# Mutating a minibinder against a Nocardia DUF1795 protein

The binder covers a largely hydrophobic surface on a DUF1795 domain-containing protein from Nocardia. Strands, helices and loops all contribute, with polar side chains scattered among the aliphatic and aromatic ones.

Target sequence: MTATTDLPLLTWLAAAGRGFRLAPPPGSLTTLIPRGERSDGWTLTDSYAQFPGVLECEVHPPTLDNGFVANAIRTSFVFDELDGADEILDTATDLEDLGSTDVVHQPITRLADHIVKTSYFGTYPHSGRTLYCWTDYYLIATGTGGYLLQHTKTATETQWPTVGSDFTQMTARFERTIAEAVSHDEKPA

Starting binder, 66 residues: MTEEEIRKLHEASPIPLEFEHFKEIARKVENGDYEFDLSPNSPNFRYGYPFFLSLIILILFFLKNR

The predicted pose of the binder on its target:
């Protein structure tokens, strides 16, 4: 029998009967527009509008690699009960579950009293190519519940030299957006 | 999408799904019928949710640019 802390992060959150779902976050975060210029070659796609928790998806068509387009996706999950979730934030084994052996996990970092972050970066082989993935998770507590923001950046080994610094800029912009949205939502209505 | 188009997308897929499973997902995404299954044992979570999102985006990108 496997203990709860041995489960991948999203699997544990889904298992706990906490109302966990793919859904937009409360407040102004849902309506905030990216604050910086989009890097050269990146375009937004709105084809994901049918998925209510997907906030934005950017793709880089100029570096299309044998059918794979480099992409960056921002996603939100909402839950009604958050008790104990900060204990499992560093159990995100997404890349390990795909067979990655080079994953680097960042320790949980507290960005504010009610915001913690973890991230991972690594590579995995699939279909004769190597994929690179950089994922950030932001857990934001609100009352008894909260939301989890996920920012996933994926590209092939061939694409990464061109787009990797763009992912760094995207990450910095998203963190500023989160900080601004949280400050805005703390104001009295 | 033709089966040939789906086979090309399957070759570019970021996760190792069997072709028939990938085909089912691709058809559902094309028709607007795909829904993420957030139950604890679902494939969406066992194979890493971010990579299912990348797979969905790949399919949607192809459909927009066919």
């Amino acid at each position: 029998m496997t203990a709860t802390t041995d489960l991948p992060l999203l699997t544990w959150l889904a298992a706990a009967g906490r109302g966990f779902r793919l859904a937009p976050p409360p407040g102004s975060l849902t309506t905030l527009i990216p604050r910086g210029e989009r890097s050269d070659g990146w375009t937004l796609t709105d084809s994901y509008a049918q998925f209510p928790g997907v906030l934005e998806c950017e793709v880089h068509p100029p570096t299309l690699d044998n059918g794979f387009v480099a992409n960056a996706i921002r996603t939100s999950f909402v839950f009604d009960e958050l008790d104990g979730a900060d204990e499992i934030l560093d159990t995100a084994t997404d890349l390990e579950d795909l067979g990655s052996t080079d994953v680097v996990h960042q320790p949980i970092t507290r960005l504010a009293d009610h915001i913690v972050k973890t991230s991972y970066f690594g590579t995995y082989p699939h279909s004769g190519r190597t994929l690179y993935c950089w994922t950030d998770y932001y857990l934001i507590a609100t009352g008894t519940g909260g939301y989890l923001l996920q920012h996933t950046k994926t590209a092939t080994e061939t694409q990464w030299p061109t787009v990797g610094s763009d992912f760094t800029q995207m990450t910095a912009r998203f963190e500023r957006t989160i900080a601004e949205a949280v400050s805005h939502d703390e104001k009295p209505a | 999408m033709t089966e040939e188009e789906i086979r090309k997308l399957h070759e570019a897929s970021p996760i190792p799904l069997e072709f028939e499973h990938f085909k089912e997902i691709a058809r559902k995404v094309e028709n607007g019928d795909y829904e993420f299954d957030l139950s604890p044992n679902s494939p969406n979570f066992r194979y890493g949710y971010p990579f299912f999102l990348s797979l969905i985006i790949l399919i949607l990108f192809f459909l927009k640019n066919r």

All structures and outcomes here are computed predictions, untested by experiment. Each candidate is made from, and compared with, the best design so far, called the parent.

## Tyr34Lys

Binder Tyr34, in a loop, rests against target Phe51. With lysine there, the candidate is far less likely to bind, by the model. It cannot be placed reliably, perhaps because a flexible, charged chain substitutes poorly for a ring.

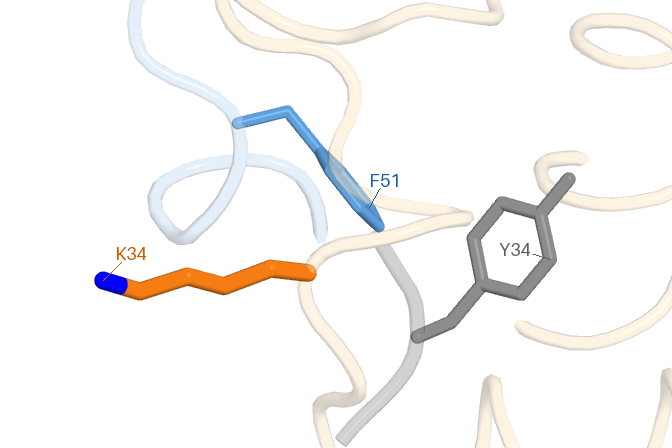
Tyr34Lys overlaid on the parent's pose, with the old side chain gray, the new one orange and target Phe51 blue. Here and below, any dashes link polar atoms that lie close in one sampled model; the text counts only contacts that most of the models share.

## His10Ser

His10, in the binder's first helix, has no steady target contact. The calculation favors serine, and this candidate becomes the parent. Ser10 also lacks a steady partner, so the benefit is presumably indirect. Elsewhere, binder Tyr34, Leu38 and Pro40 gain contacts with target Gln50, Pro52 and Thr11, respectively, while some neighboring loop contacts disappear.

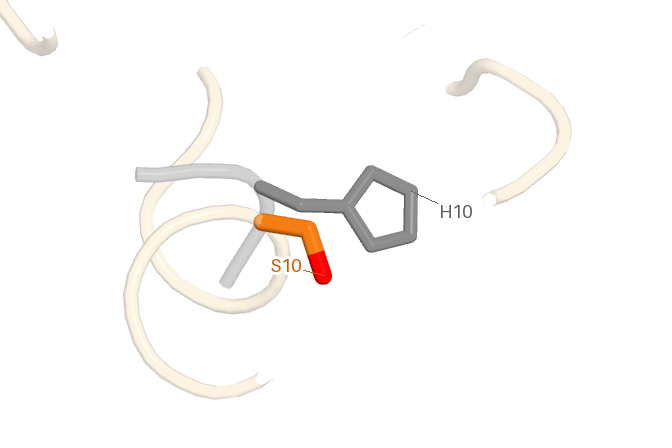
His10Ser, with no target residue near enough to draw.

## Tyr34Lys with Ser10 present

Binder Tyr34 now touches target Gln50 as well as Phe51. Lysine is again strongly disfavored by the calculation. No dependable pose emerges, suggesting that the ring matters in both backgrounds.

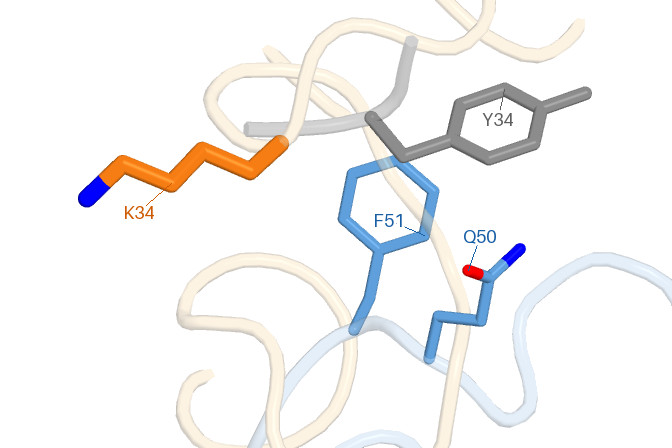
Tyr34Lys overlaid on the parent's pose, beside target Gln50 and Phe51.

## Ile57Leu and Leu60Trp

In the binder's third helix, Ile57 contacts target Tyr48, Cys57, Val59, Asn71 and Ile73, while Leu60 touches that same tyrosine. The double mutant is more likely to bind, by the model, and both mutations carry forward. Leu57 occupies much the same site, and Trp60 spreads across target Ser47, Tyr48 and Phe51. Better packing may be responsible, though neither mutation is tested alone.

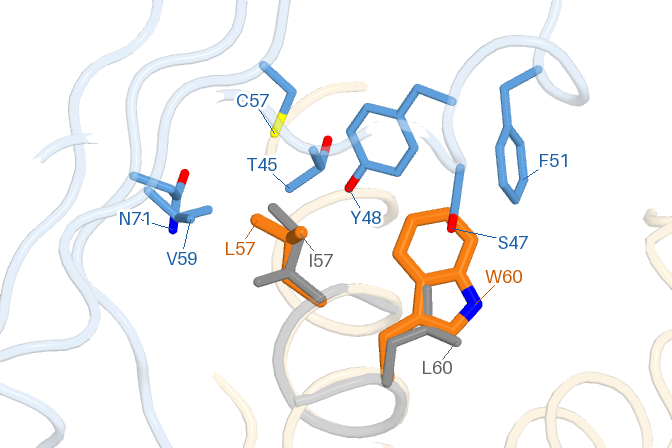
Ile57Leu and Leu60Trp among target Thr45, Ser47, Tyr48, Phe51, Cys57, Val59 and Asn71.

## Pro16Tyr and Phe45Val

Binder loop residues Pro16 and Phe45 lie against target His126 and Leu22, respectively. The calculation heavily disfavors the pair, and the parent stays. The candidate's placement is uncertain; losing either proline's rigidity or phenylalanine's bulk could unsettle the loops.

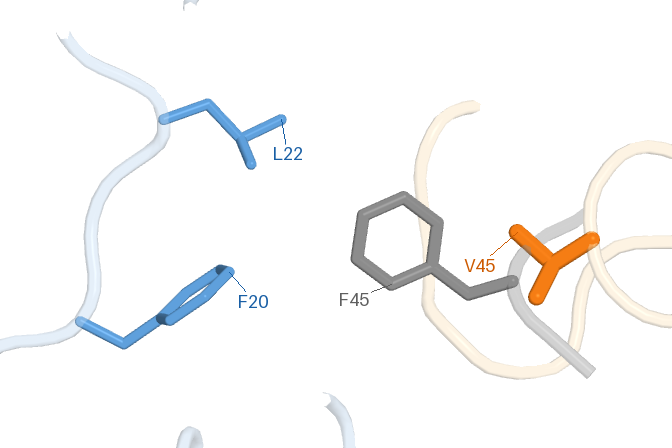
Phe45Val overlaid on the parent's pose, near target Phe20 and Leu22.

## Arg46Leu

Arg46, in a binder loop, only grazes target Pro8. Leucine makes binding much less likely, by the model, and is dropped. It grazes the same proline, so the contacts do not explain the result.

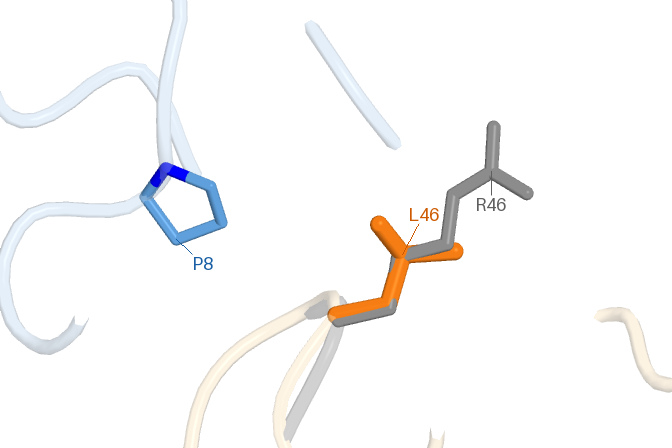
Arg46Leu beside target Pro8.

## Arg46Asp

The same arginine near target Pro8 now becomes aspartate, reversing its charge. This candidate is strongly disfavored by the calculation. The binder adopts a different pose, with Asp46 against target Phe68 and hydrogen-bonded to Gly67, Val69 and His126. Taken with the leucine result, this suggests that arginine supports the loop's shape or the charge balance.

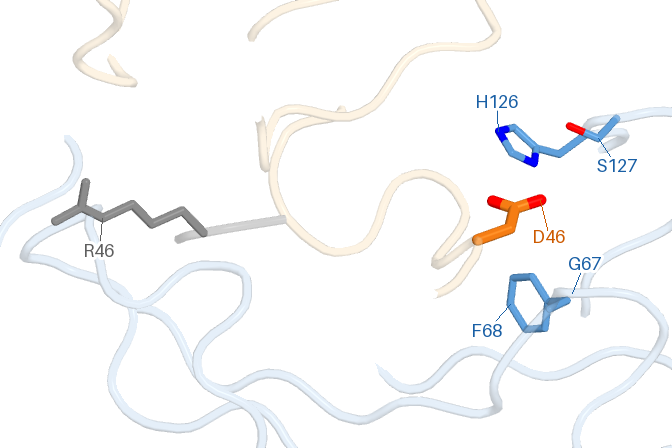
Arg46Asp near target Gly67, Phe68, His126 and Ser127, with the parent overlaid on the candidate's pose.

## Leu57His and Lys64Leu

Binder Leu57 nestles among target Tyr48, Cys57, Val59, Val69 and Asn71; Lys64, farther along the helix, has no consistent partner. By the model, the candidate is far less likely to bind. His57 hydrogen-bonds to target Thr45 but leaves Tyr48, Val69 and Asn71, while binder Leu64 remains unengaged. A polar ring may suit this mostly nonpolar site poorly, although either mutation could contribute.

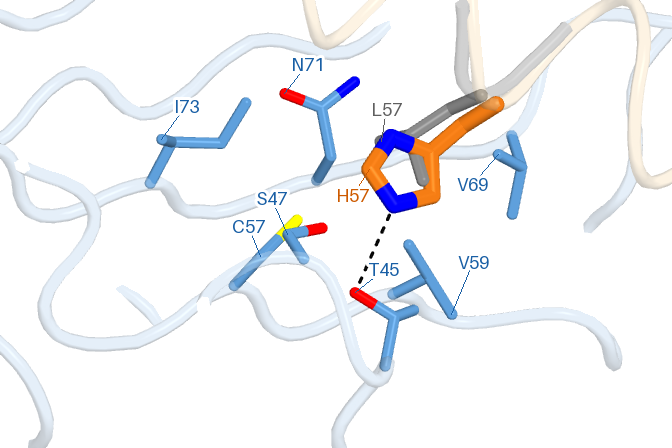
Leu57His among target Thr45, Ser47, Cys57, Val59, Val69, Asn71 and Ile73.

## Leu58Asn and Trp60Glu

On the third helix, binder Leu58 touches target Gly67, and binder Trp60 covers target Ser47, Tyr48 and Phe51. The calculation favors this candidate, making it the parent. Asn58 meets target Phe68 and hydrogen-bonds to the Val69 backbone, while Glu60 hydrogen-bonds to target Ser47. Together, these polar interactions appear to outweigh the lost tryptophan packing.

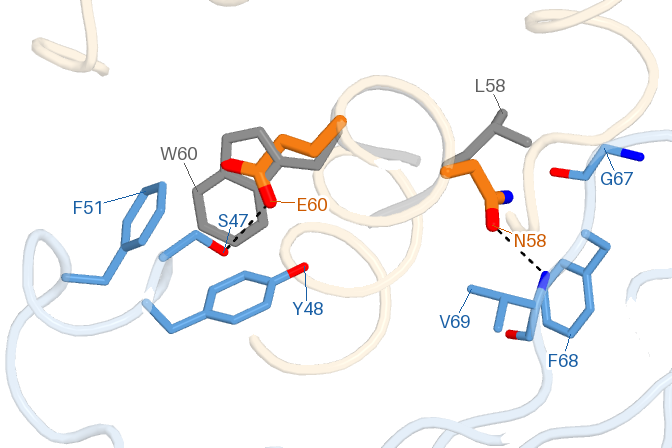
Leu58Asn and Trp60Glu with target Ser47, Tyr48, Phe51, Gly67, Phe68 and Val69.

## Pro16Gly and Ser54Gln

Binder Pro16 leans on target His126, and Ser54, in the third helix, hydrogen-bonds to target Asn71. Binding becomes much less likely, by the model. Gly16 scarcely reaches the histidine, whereas Gln54 bonds to target Asn71 and Thr154. A looser loop or crowding by glutamine may cost more than the added bond returns.

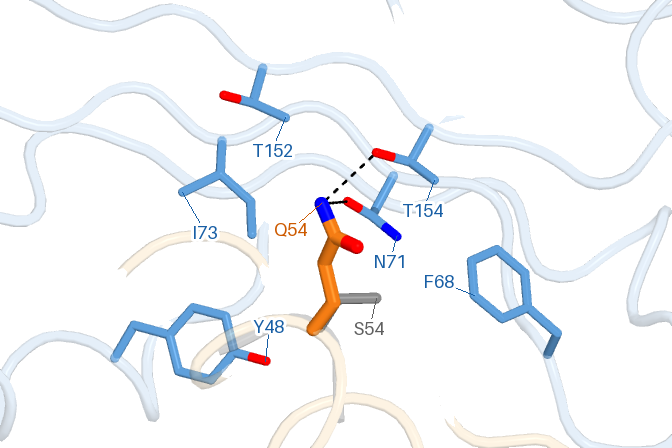
Ser54Gln among target Tyr48, Phe68, Asn71, Ile73, Thr152 and Thr154.

## Ile15Met and Leu53Asp

Binder loop residue Ile15 contacts target Leu98, while helical Leu53 sits among target Tyr48, Phe51, Val54 and Ile73. The calculation disfavors the pair by a wide margin. Met15 makes only glancing contact. Asp53 hydrogen-bonds to target Thr75 but loses Phe51 and Val54. Burying a carboxylate among hydrophobic groups is a plausible part of the penalty.

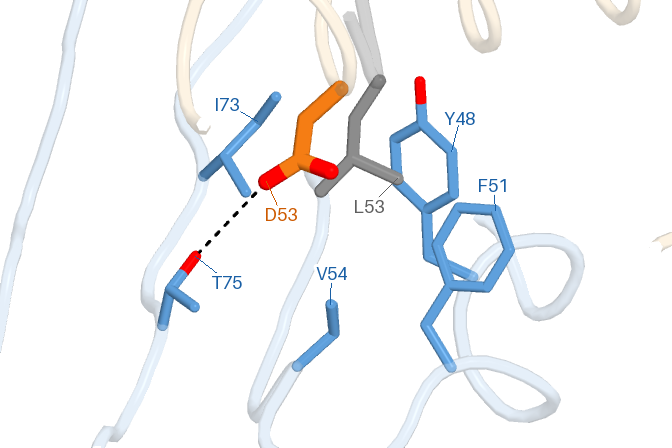
Leu53Asp among target Tyr48, Phe51, Val54, Ile73 and Thr75.

## Ile15Ser and Ile56Trp

Binder Ile15, against target Leu98, now changes alongside helical Ile56, which touches target Tyr48 and Phe51. The candidate is far less likely to bind, by the model. Ser15 trades its packing for a backbone hydrogen bond to target His126, and neighboring loop contacts rearrange. Trp56 additionally reaches target Ser47. Both replacements of Ile15 weaken contact with the target leucine, a possible shared cause, though neither is isolated.

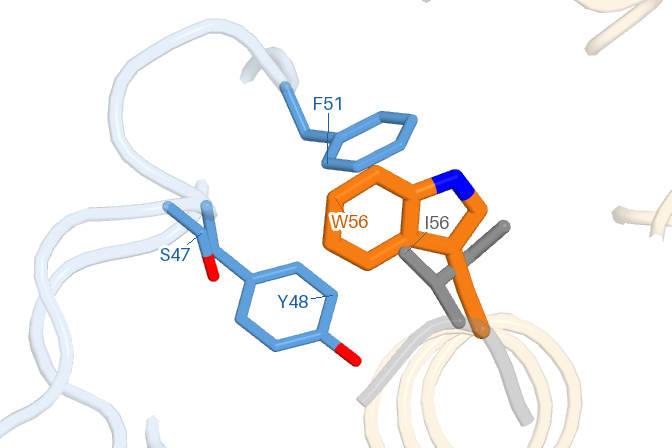
Ile56Trp beside target Ser47, Tyr48 and Phe51.

## Tyr49Asn

Tyr49, in the binder's third helix, lies against target Leu22, Val54, Thr75 and Phe77 and hydrogen-bonds to the Pro52 backbone. Asparagine is disfavored by the calculation. It merely brushes target Leu22 and Phe77, and is probably too short to fill the site or reach that backbone.

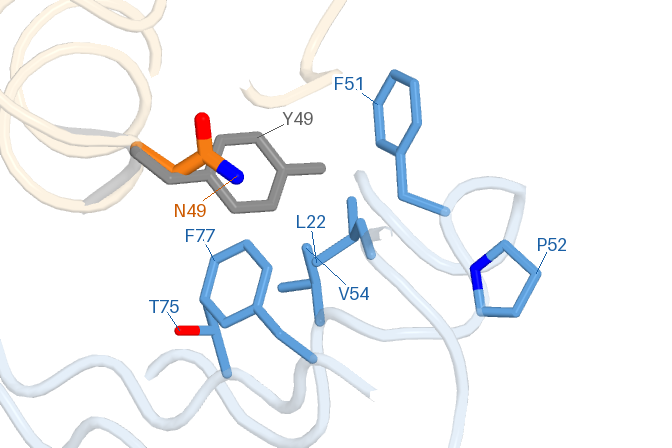
Tyr49Asn among target Leu22, Phe51, Pro52, Val54, Thr75 and Phe77.

## Tyr34Phe

This mutation removes the hydroxyl from binder Tyr34, which contacts target Gln50 and Phe51. The candidate is about as likely to bind, by the model, and the parent stays. Phe34 keeps the same partners. Alongside the lysine results, this implies that the ring matters and the hydroxyl is dispensable.

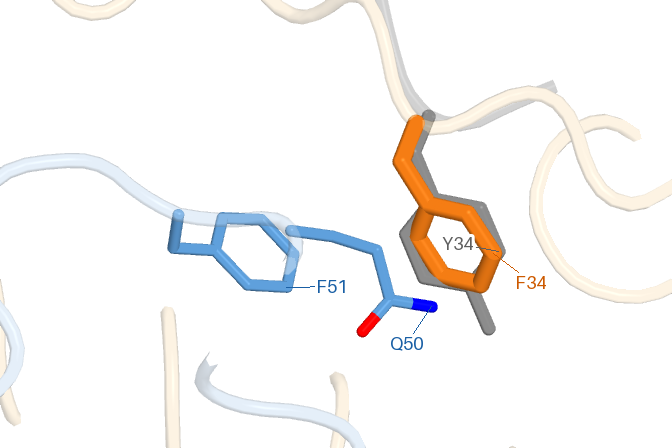
Tyr34Phe beside target Gln50 and Phe51.

## Ser10His and Pro50Phe

Binder Ser10 skims target His126 and Ser127, while Pro50, early in the third helix, fits against target Gln150 and Thr152. The calculation strongly disfavors the candidate. His10 hardly touches the target, Phe50 loses the glutamine contact, and binder Phe51 parts from target Cys133. The bulky ring may displace the helix, and undoing the earlier serine mutation may add to the cost.

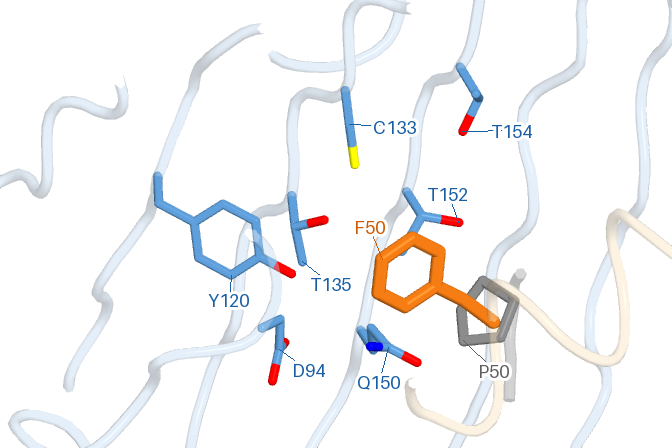
Pro50Phe among target Asp94, Tyr120, Cys133, Thr135, Gln150, Thr152 and Thr154.

## Tyr34Phe and Pro40Leu

Binder Tyr34 meets target Gln50 and Phe51, and binder loop residue Pro40 touches target Ala14. The calculation shows no clear preference, so the parent is retained. Phe34 preserves its contacts, and Leu40 extends to target Phe20, apparently without net benefit.

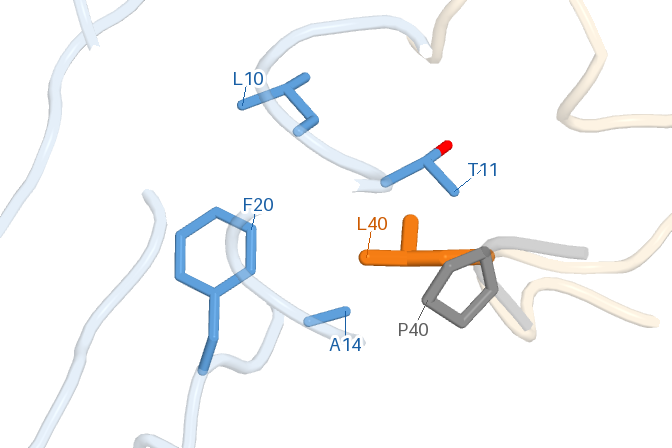
Pro40Leu near target Leu10, Thr11, Ala14 and Phe20.

## Pro14Met and Asn58Phe

Binder Pro14 and Asn58 both touch target Phe68. The loop proline's backbone hydrogen-bonds to target Tyr124, and the asparagine bonds to target Val69. By the model, the double mutant is much less likely to bind. Met14 shifts onto target Tyr124, His126 and Leu131, and Phe58 lies on target Gly67 and Phe68. The hydrogen bonds vanish, and nonpolar bulk seemingly fails to compensate.

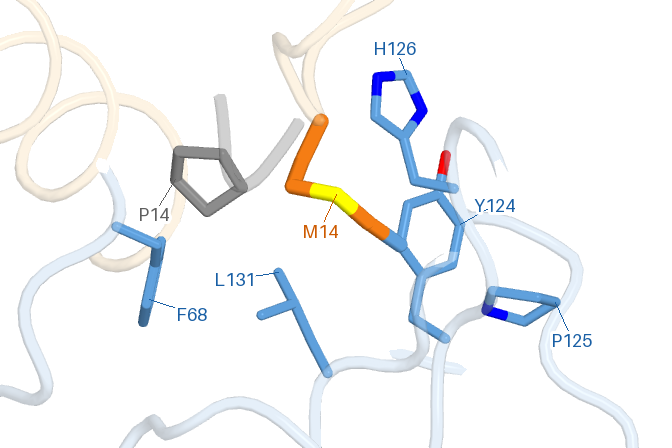
Pro14Met among target Phe68, Tyr124, Pro125, His126 and Leu131.

## His10Ser, Ile57Leu, Leu58Asn and Leu60Glu together

The best design carries these four mutations, with position 60 reaching glutamate by way of tryptophan. The calculation favors it far above the start and predicts its interface confidently.

Final binder: MTEEEIRKLSEASPIPLEFEHFKEIARKVENGDYEFDLSPNSPNFRYGYPFFLSLILNIEFFLKNR

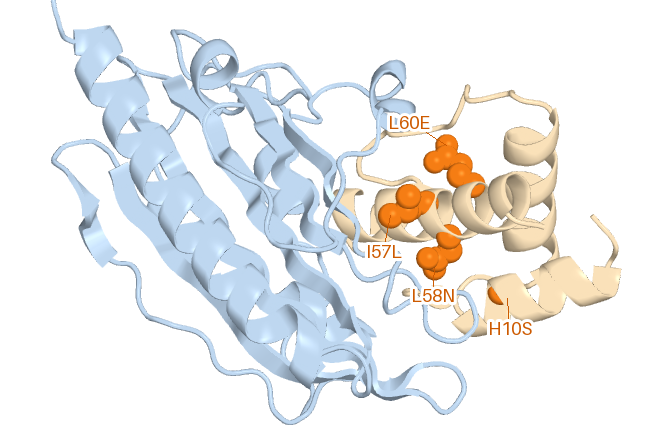
The final complex, with the target pale blue, the binder pale orange and the mutated side chains as orange spheres.

The predictions favor a third helix with a hydrophobic face. Binder Tyr49 fills the site by target Val54 and Phe77, Pro50 fits against the strands, and binder Phe51 meets target Leu98, Tyr124 and Cys133. Aliphatic binder residues Leu53, Ile56 and Leu57 gather around target Tyr48. Polar side chains suit positions with hydrogen-bond partners: binder Ser54, Asn58 and Glu60 pair with target Asn71, Val69 and Ser47.

Elsewhere in the binder, the predictions favor an aromatic ring at 34, serine at 10 and arginine at 46, although the last two hardly contact the target. Paired mutations more tentatively support keeping Pro14, Ile15, Pro16 and Phe45. They also argue against charged or polar groups at 53 and 57, and against added bulk at 50, 54, 56 and 58, even where it brings new contacts.